Substitutions in an antibody Fv against a Bacillaceae galectin

The target is a galectin from Bacillaceae, or possibly one domain of it: MLTEADAFRKDGFITVVLFGRLPTPCDEVVVLGYYPANEFGPARVFLREGRKPGMENMFCIQTLGKIWSINRIIPDRYSPIVEIYINDQLVREIRVIEFTELGFHNLH

The starting Fv, with its heavy (H:) and light (L:) chains each numbered sequentially, is: VH: EVQLVQSGAEVKKPGESLKISCKGSGYTSTDQSTGWVRQMPGKGLEWMGIIYTGSGVIRYSPSFQGQVTISADKSISTAYLQWSSLKASDTAMYYCARKGQSPWMRYTLLYWGQGTLVTVSS VL: QSVLTQPPSVSGAPGQRVTISCTGSSSNIGGGSVVHWYQQLPGTAPKLLIYGNNYRASGVPDRFSGSKSGTSASLAITGLQSEDEADYYCQSFIRSQYVWVFGGGTKLTVL

Predicted structure:
Amino acid sequence: MLTEADAFRKDGFITVVLFGRLPTPCDEVVVLGYYPANEFGPARVFLREGRKPGMENMFCIQTLGKIWSINRIIPDRYSPIVEIYINDQLVREIRVIEFTELGFHNLH
Amino acid sequence: EVQLVQSGAEVKKPGESLKISCKGSGYTSTDQSTGWVRQMPGKGLEWMGIIYTGSGVIRYSPSFQGQVTISADKSISTAYLQWSSLKASDTAMYYCARKGQSPWMRYTLLYWGQGTLVTVSS
Amino acid sequence: QSVLTQPPSVSGAPGQRVTISCTGSSSNIGGGSVVHWYQQLPGTAPKLLIYGNNYRASGVPDRFSGSKSGTSASLAITGLQSEDEADYYCQSFIRSQYVWVFGGGTKLTVL
Repeated sequence: MLTEADAFRKDGFITVVLFGRLPTPCDEVVVLGYYPANEFGPARVFLREGRKPGMENMFCIQTLGKIWSINRIIPDRYSPIVEIYINDQLVREIRVIEFTELGFHNLH
Repeated sequence: EVQLVQSGAEVKKPGESLKISCKGSGYTSTDQSTGWVRQMPGKGLEWMGIIYTGSGVIRYSPSFQGQVTISADKSISTAYLQWSSLKASDTAMYYCARKGQSPWMRYTLLYWGQGTLVTVSS
Repeated sequence: QSVLTQPPSVSGAPGQRVTISCTGSSSNIGGGSVVHWYQQLPGTAPKLLIYGNNYRASGVPDRFSGSKSGTSASLAITGLQSEDEADYYCQSFIRSQYVWVFGGGTKLTVL
């Protein structure tokens, strides 16, 4: 479950920072790919969230899983947004904040 | 099936303000991004801009930057186009349209409203 | 000034083949941007006809086809019919400005 998503551009690169929480301790999140804007869409990040391999049929304690964090750097000079997909579903569309020498800077 | 219904025709005088609307229905996606297109009488289509409703990002055509305001209220599936002070040259048909969702159609205007005729005359 | 140039009008007799050109530049069509085509019947809103250079939208007959080469694109209509009389627009996307752009439009007259 995605909880926070931020994107900013510096020197032609978008830094995408994602935070979330796994539904159960038996789940994981994996980055499948990330791409600059092209003829198929804006800058995009694709994730898979689901049961860890080998745990598909196991009983899982019904409690929240761990907090996760992901960052990626996308070479992209022009995309004004980043789309975040989890399990082939668009879950977030985020604004790319333009970071300049005079701009504000949010690092976590 | 996506349907876009625009507000009715408007007859206005120069200097008046105006806000026209475009209400969408039949969607199952969180993406309600909506573009606006002007067609002056007897003329071609002109892309005015788009709002990406997920992020709130708005992109204007350079020709329309500063001339109109595009906005949306996602809670009622409605996009807006507005002028603070109409000119006679704003007399035109105004269409709203939603972009395609798939990679093959992402940069199309796929579903179109019926148009709103705006007449600005003394 | 339109970024995409179309002839103002074309004409053909029923059953003939007509083509409508859409000429851009290295910054759009020549830079890999895809071209889409719209049909606007008299008194109606435009509708998507061709997308992604050469794919037909749902319900569009195979006598409509699109192509792209170099800095130009072309819409071809074979077996011309009276109901094809409409305005046709090409449309592309400028990645460096992140904006949509339409061609100036072409009026097709069926003789």

All structures and effects on binding here are computed, not measured, and reflect how a structure prediction model judges the interface.

The variant H:R106N, in CDR-H3, is predicted to be neutral, so the starting Fv remains the template, the best design so far on which each variant is built. The arginine lies against F40, G41 and P42 of the target (whose residues carry no prefix), forms a salt bridge with E83 and hydrogen bonds to Y85. Asparagine still reaches G41 and P42 and hydrogen bonds to E83, while H:P103 shifts from F40 to R44 and Y85. Hydrogen bonds from H:S55 to E93 and from H:Y107 to N38 drop out. The gains and losses apparently balance, suggesting that a polar side chain can stand in for the charge.

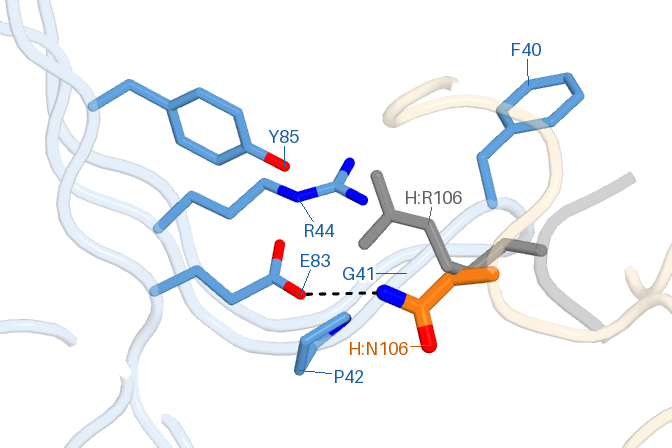
H:R106N beside target F40, G41, P42, R44, E83 and Y85, with the old side chain in gray, the new one in orange and target residues in blue. The close-ups each come from a single predicted structure, whose polar contacts are dashed; the text follows the consensus of the predictions, so the two can differ.

H:W104P, in the same loop, is predicted to be strongly deleterious and is dropped. The tryptophan rests against F40, an aromatic residue in a target loop. With proline the model cannot place the Fv reliably, so there are no new contacts to read. Proline removes the large ring and restricts the backbone directly after H:P103, and either effect could be responsible.

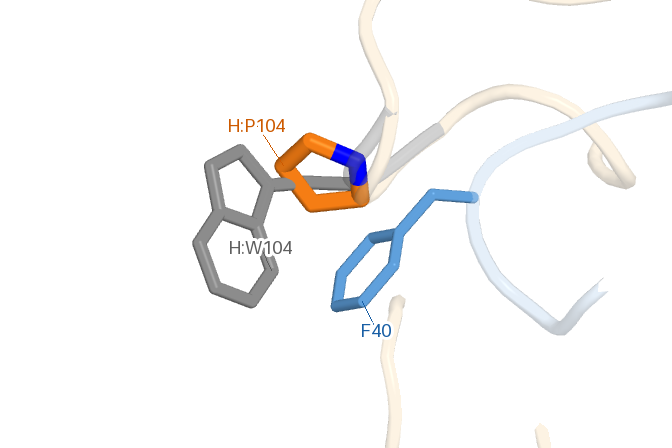
H:W104P overlaid on the template's pose, with target F40.

With H:Y107R, computed binding goes down sharply, and the template keeps its tyrosine. That CDR-H3 residue lies along E39 and G41 and hydrogen bonds to the backbone of N38 and G41. Arginine might seem a natural partner for E39, but the variant has no dependable binding geometry. A flexible, charged side chain is probably a poor fit against this stretch of target backbone.

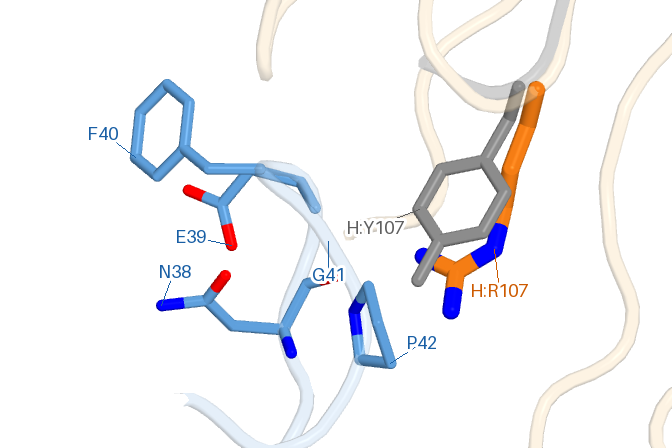
H:Y107R overlaid on the template's pose, with the target loop from N38 to P42.

H:S55A, in CDR-H2, is predicted to be strongly beneficial and becomes the template. Serine touches E93 and I94 and hydrogen bonds to E93 through both side chain and backbone. In the alanine model those bonds are absent, as is the one from H:G54, and the methyl group sits against the strand from E93 to R95.

The change spreads beyond this position. H:K99 forms a salt bridge with E93, H:T30 hydrogen bonds to the L90 backbone and H:D31 meets L90, while H:P103 and H:R106 give up packing against F40. One reading is that removing the hydroxyl frees E93 to pair with the lysine and lets the heavy chain settle better along the strand.

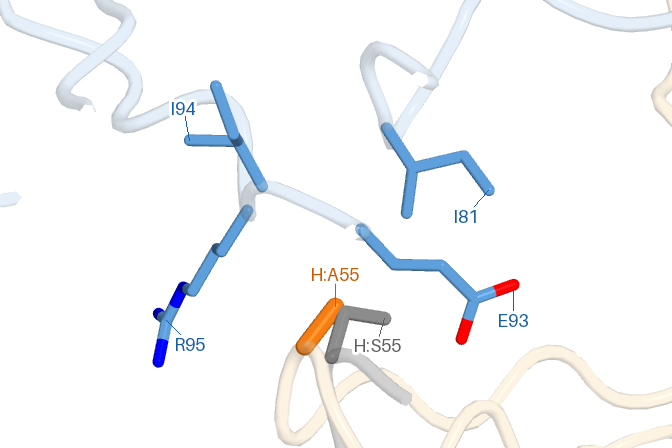
H:S55A with target I81, E93, I94 and R95.

L:V99I, in CDR-L3, leaves computed binding essentially unchanged and is not kept. Neither valine nor isoleucine makes a consistent contact with the target, so the extra carbon presumably has nothing to act on.

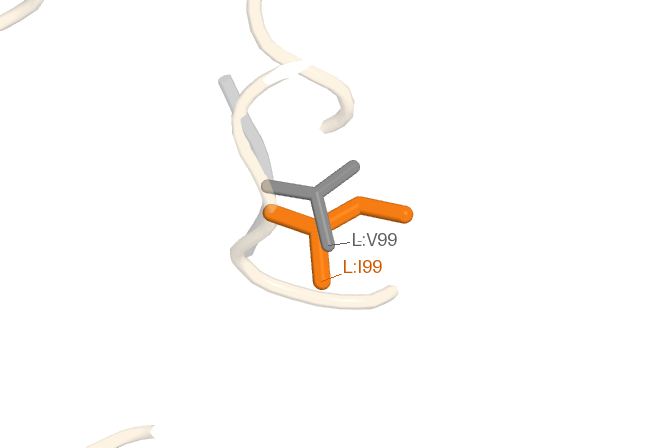
L:V99I, with no target residue near enough to draw.

A variant combining H:A55R and H:R106H is much less likely to bind, by the model, and both substitutions are discarded. In the template, H:A55 sits against E93 to R95, while H:R106 bonds to the F40 backbone, covers G41 and P42, and pairs with both E83 and E93. The variant yields no trustworthy pose. Arginine may be too bulky at H:55, and the shorter, mostly uncharged histidine may serve the glutamates poorly, but the two effects cannot be separated. The earlier tolerance of asparagine cautions against blaming the lost charge alone.

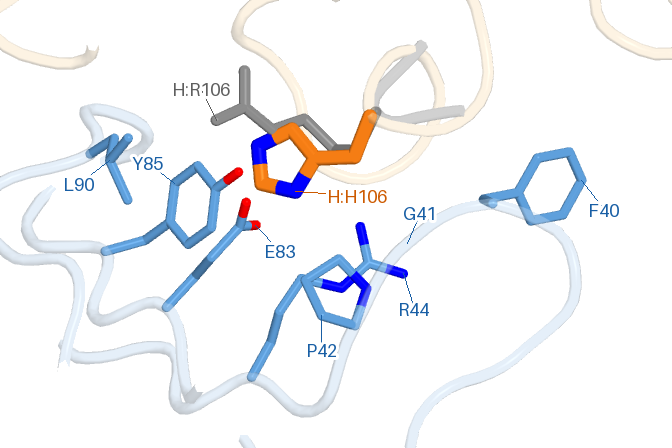
H:R106H overlaid on the template's pose, with target F40, G41, P42, R44, E83, Y85 and L90.

L:V34A, in CDR-L1, is predicted to be neutral, and the template stays as it is. Valine touches E39 and F40, whereas alanine reaches only E39. Elsewhere, H:K99 gains a salt bridge with E83. Either the valine's contact with F40 is worth little, or the new ion pair makes up for it.

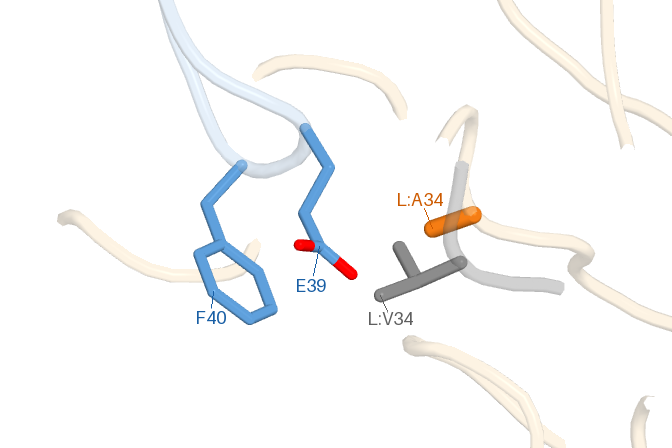
L:V34A with target E39 and F40.

H:W104I is expected to hurt badly and is rejected. The tryptophan's partner is again F40, and with isoleucine the model finds no convincing placement for the Fv. Isoleucine is hydrophobic and lacks proline's backbone ring, so the two substitutions together suggest that the broad aromatic surface of tryptophan is what counts.

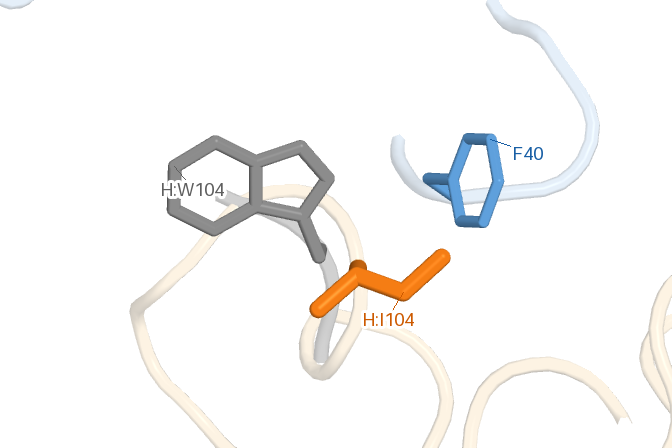
H:W104I overlaid on the template's pose, with target F40.

Computed binding falls steeply with L:R95I, in CDR-L3, so the arginine stays. It lies against A37 and N38, while isoleucine shifts to N38 and E39. The heavy chain is disturbed too: H:T30 loses its hydrogen bond to L90, H:K99 its salt bridge with E93 and H:P103 its bond to R44, and H:R106 ends up near the like-charged R44. A branched, nonpolar residue seems ill suited to this polar part of the loop and may alter how the whole Fv sits.

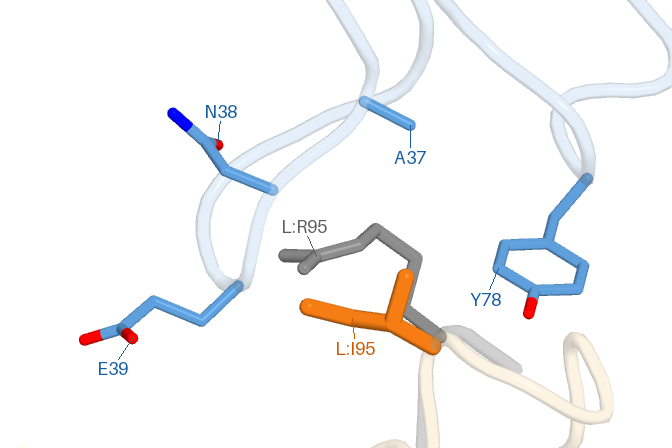
L:R95I with target A37, N38, E39 and Y78.

Together, L:V34A and L:Y98F are expected to help, and both enter the template. Tyrosine at L:98, in CDR-L3, touches only P80, but phenylalanine contacts P42, S79 and P80. The alanine gives up F40 and only grazes E39. Elsewhere, H:S33 hydrogen bonds to E93, H:K99 pairs with E83 and H:Y107 bonds to the N38 backbone, while L:R95 leaves A37.

Since L:V34A alone is neutral on the same template, the gain probably comes from L:Y98F, though the two could cooperate. Aromatic rings stack well on prolines, and without its hydroxyl this ring may fit more closely between P42 and P80.

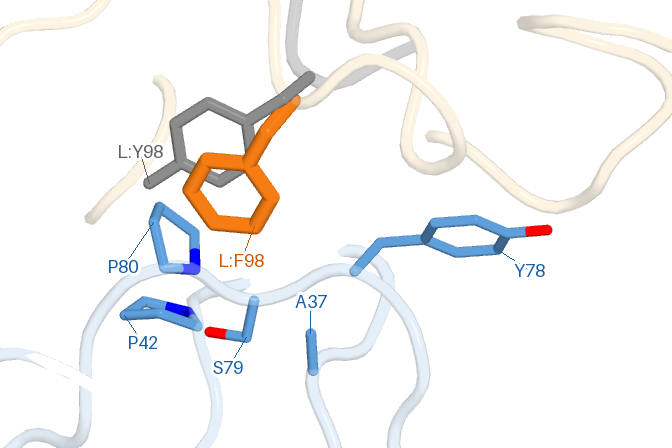
L:Y98F with target A37, P42, Y78, S79 and P80.

L:F98W raises computed binding further and is carried forward. Tryptophan keeps the contacts with P42, S79 and P80 and extends to A37 and Y78. L:R95 returns to A37, while H:R59 leaves P80 and H:K99 loses its salt bridge with E83. The larger ring system spans more of the two target loops, which appears to outweigh those losses.

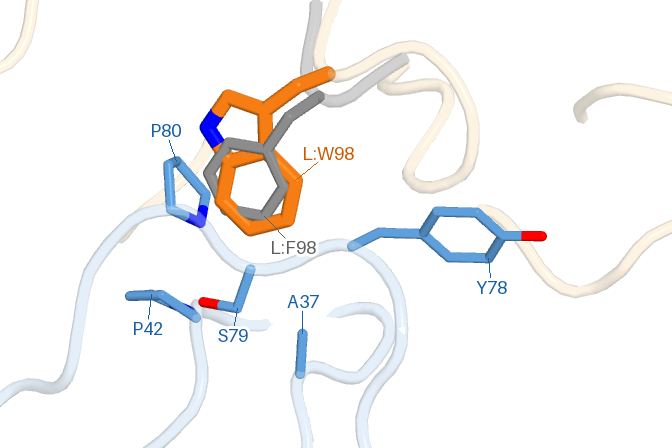
L:F98W with target A37, P42, Y78, S79 and P80.

At the same position, L:W98L is predicted to be strongly deleterious, and tryptophan is retained. Leucine holds on to Y78 and P80 but loses A37, P42 and S79. H:Y107 also loses its bond to the N38 backbone, and the return of the salt bridge between H:K99 and E83 does not compensate. Hydrophobicity alone seems insufficient where a wide, flat ring can reach both loops.

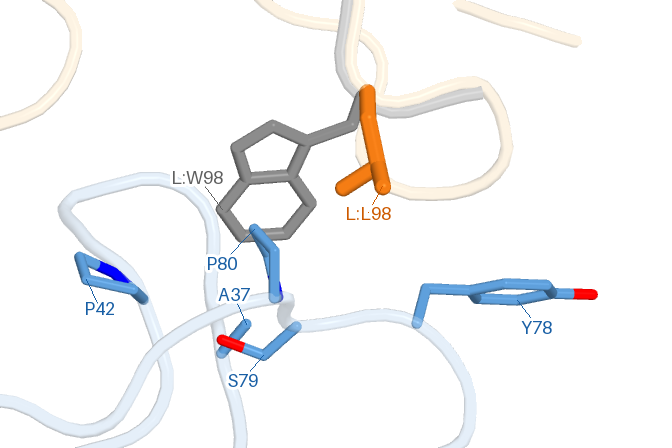
L:W98L with target A37, P42, Y78, S79 and P80.

The variant with H:V57I and L:R95E is less likely to bind, by the model, and neither substitution is kept. In CDR-H2, isoleucine adds P80 to the valine's contacts with target I81 and R95. Glutamate at L:95 still touches A37 but loses the arginine's packing and backbone hydrogen bond at N38, and it brings a negative charge toward the loop carrying E39. Given the result for L:R95I, the glutamate is the likelier cause, although neither change is tested alone.

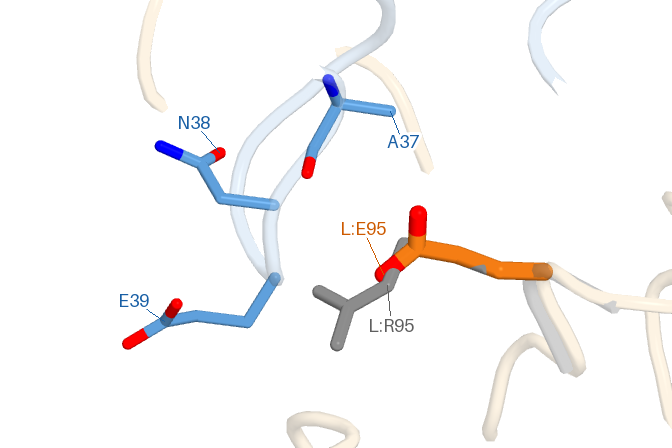
L:R95E with target A37, N38 and E39.

Pairing H:Y107M with L:A34H is predicted to be neutral, leaving the template unchanged. Methionine lacks the tyrosine's hydrogen bonds to N38 and G41 but lies along the loop from E39 to P42. Histidine adds a backbone hydrogen bond with E39 and a contact with F40. H:R59 regains P80 and H:K99 regains E83, whereas H:A55 loses a backbone bond with E93, H:R106 leaves P42 and L:R95 packs less against N38. Tyrosine is thus replaceable in this combination, though a gain from the histidine could be masking a cost.

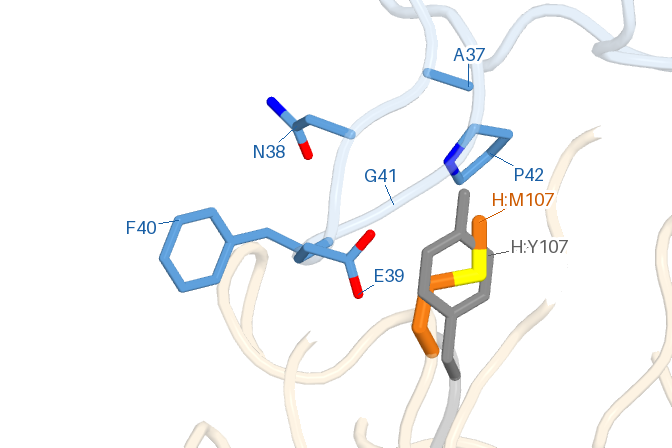
H:Y107M with the target loop from A37 to P42.

L:G52K, in CDR-L2, is expected neither to help nor to hurt and is not adopted. Glycine has no lasting contact with the target, while lysine reaches F40. Across the interface, the backbone hydrogen bond between H:A55 and E93 disappears. The added contact may be too peripheral to matter, or it may be offset by that loss.

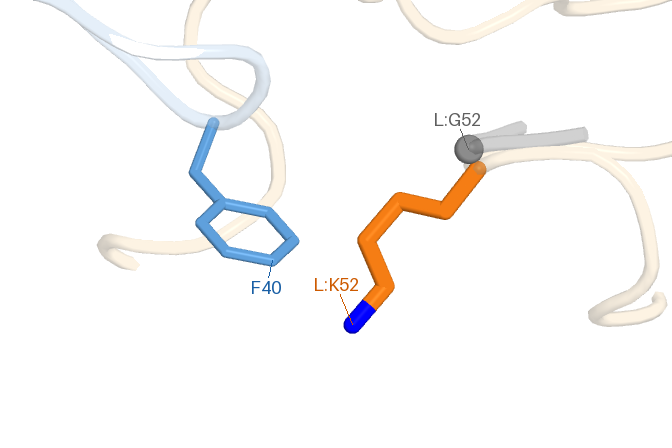
L:G52K with target F40.

Computed binding stays about level with L:G32H, in CDR-L1, and the glycine remains. Both residues merely brush E39, so the imidazole apparently finds no useful partner at this edge of the interface.

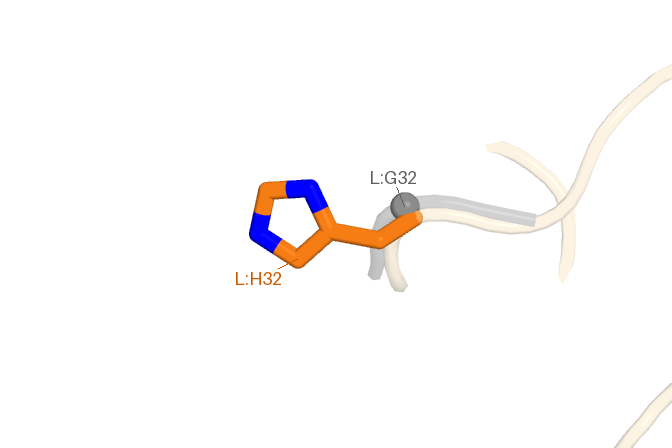
L:G32H, with no target residue near enough to draw.

L:G52L is predicted to be neutral and is also left out. Leucine reaches F40 where glycine makes no regular contact, and the backbone bond between H:A55 and E93 is again lost. A charged and a nonpolar side chain behave alike here, which suggests that touching F40 from this position brings no net advantage.

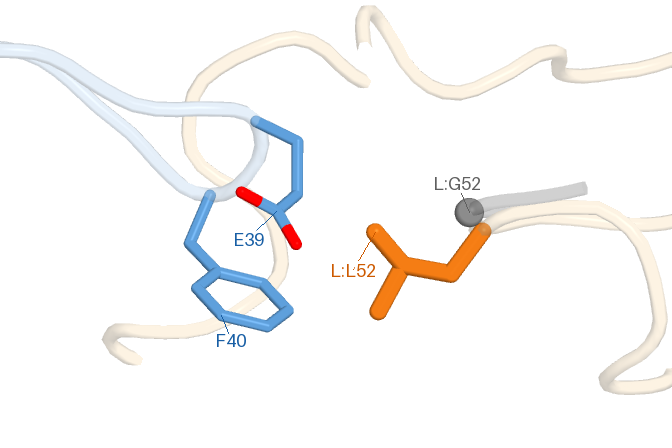
L:G52L with target E39 and F40.

The best design of the series carries H:S55A, L:V34A and L:Y98W. By the model, it is far more likely to bind than the starting Fv, and its interface is predicted with confidence. Its sequence is: VH: EVQLVQSGAEVKKPGESLKISCKGSGYTSTDQSTGWVRQMPGKGLEWMGIIYTGAGVIRYSPSFQGQVTISADKSISTAYLQWSSLKASDTAMYYCARKGQSPWMRYTLLYWGQGTLVTVSS VL: QSVLTQPPSVSGAPGQRVTISCTGSSSNIGGGSAVHWYQQLPGTAPKLLIYGNNYRASGVPDRFSGSKSGTSASLAITGLQSEDEADYYCQSFIRSQWVWVFGGGTKLTVL

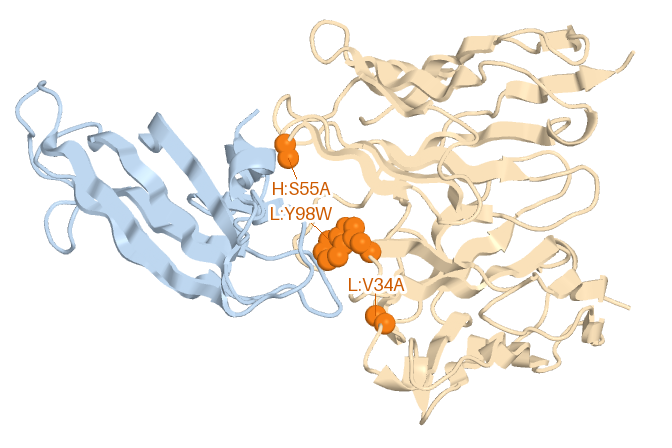
The final complex, with the target in pale blue, the Fv in pale orange and the side chains of H:A55, L:A34 and L:W98 as orange spheres.

The predictions favor a binder that holds the target loop from A37 to P42 with large side chains. They prefer tryptophan at H:104 against F40, and an aromatic ring at L:98, with tryptophan the best of those tried, bridging to Y78, S79 and P80. Arginine is favored at L:95, where it lies against A37 and N38 and bonds to the target backbone. Tyrosine suits H:107, although methionine is tolerated alongside L:A34H. At H:106, arginine supplies a partner for E83 and Y85, and asparagine does about as well in the starting Fv.

Along the target strand from L90 to R95, the predictions favor a small, nonpolar alanine at H:55. Around it, H:Y52 and H:V57 cover I81, H:T30 bonds to the L90 backbone, and H:S33 and the CDR-H2 backbone hydrogen bond to E93.

They disfavor proline or isoleucine at H:104, leucine at L:98, arginine at H:107, isoleucine and probably glutamate at L:95, and the combination of H:A55R with H:R106H. The substitutions tried at the margins, L:32, L:34, L:52 and L:99, are expected to offer little on their own.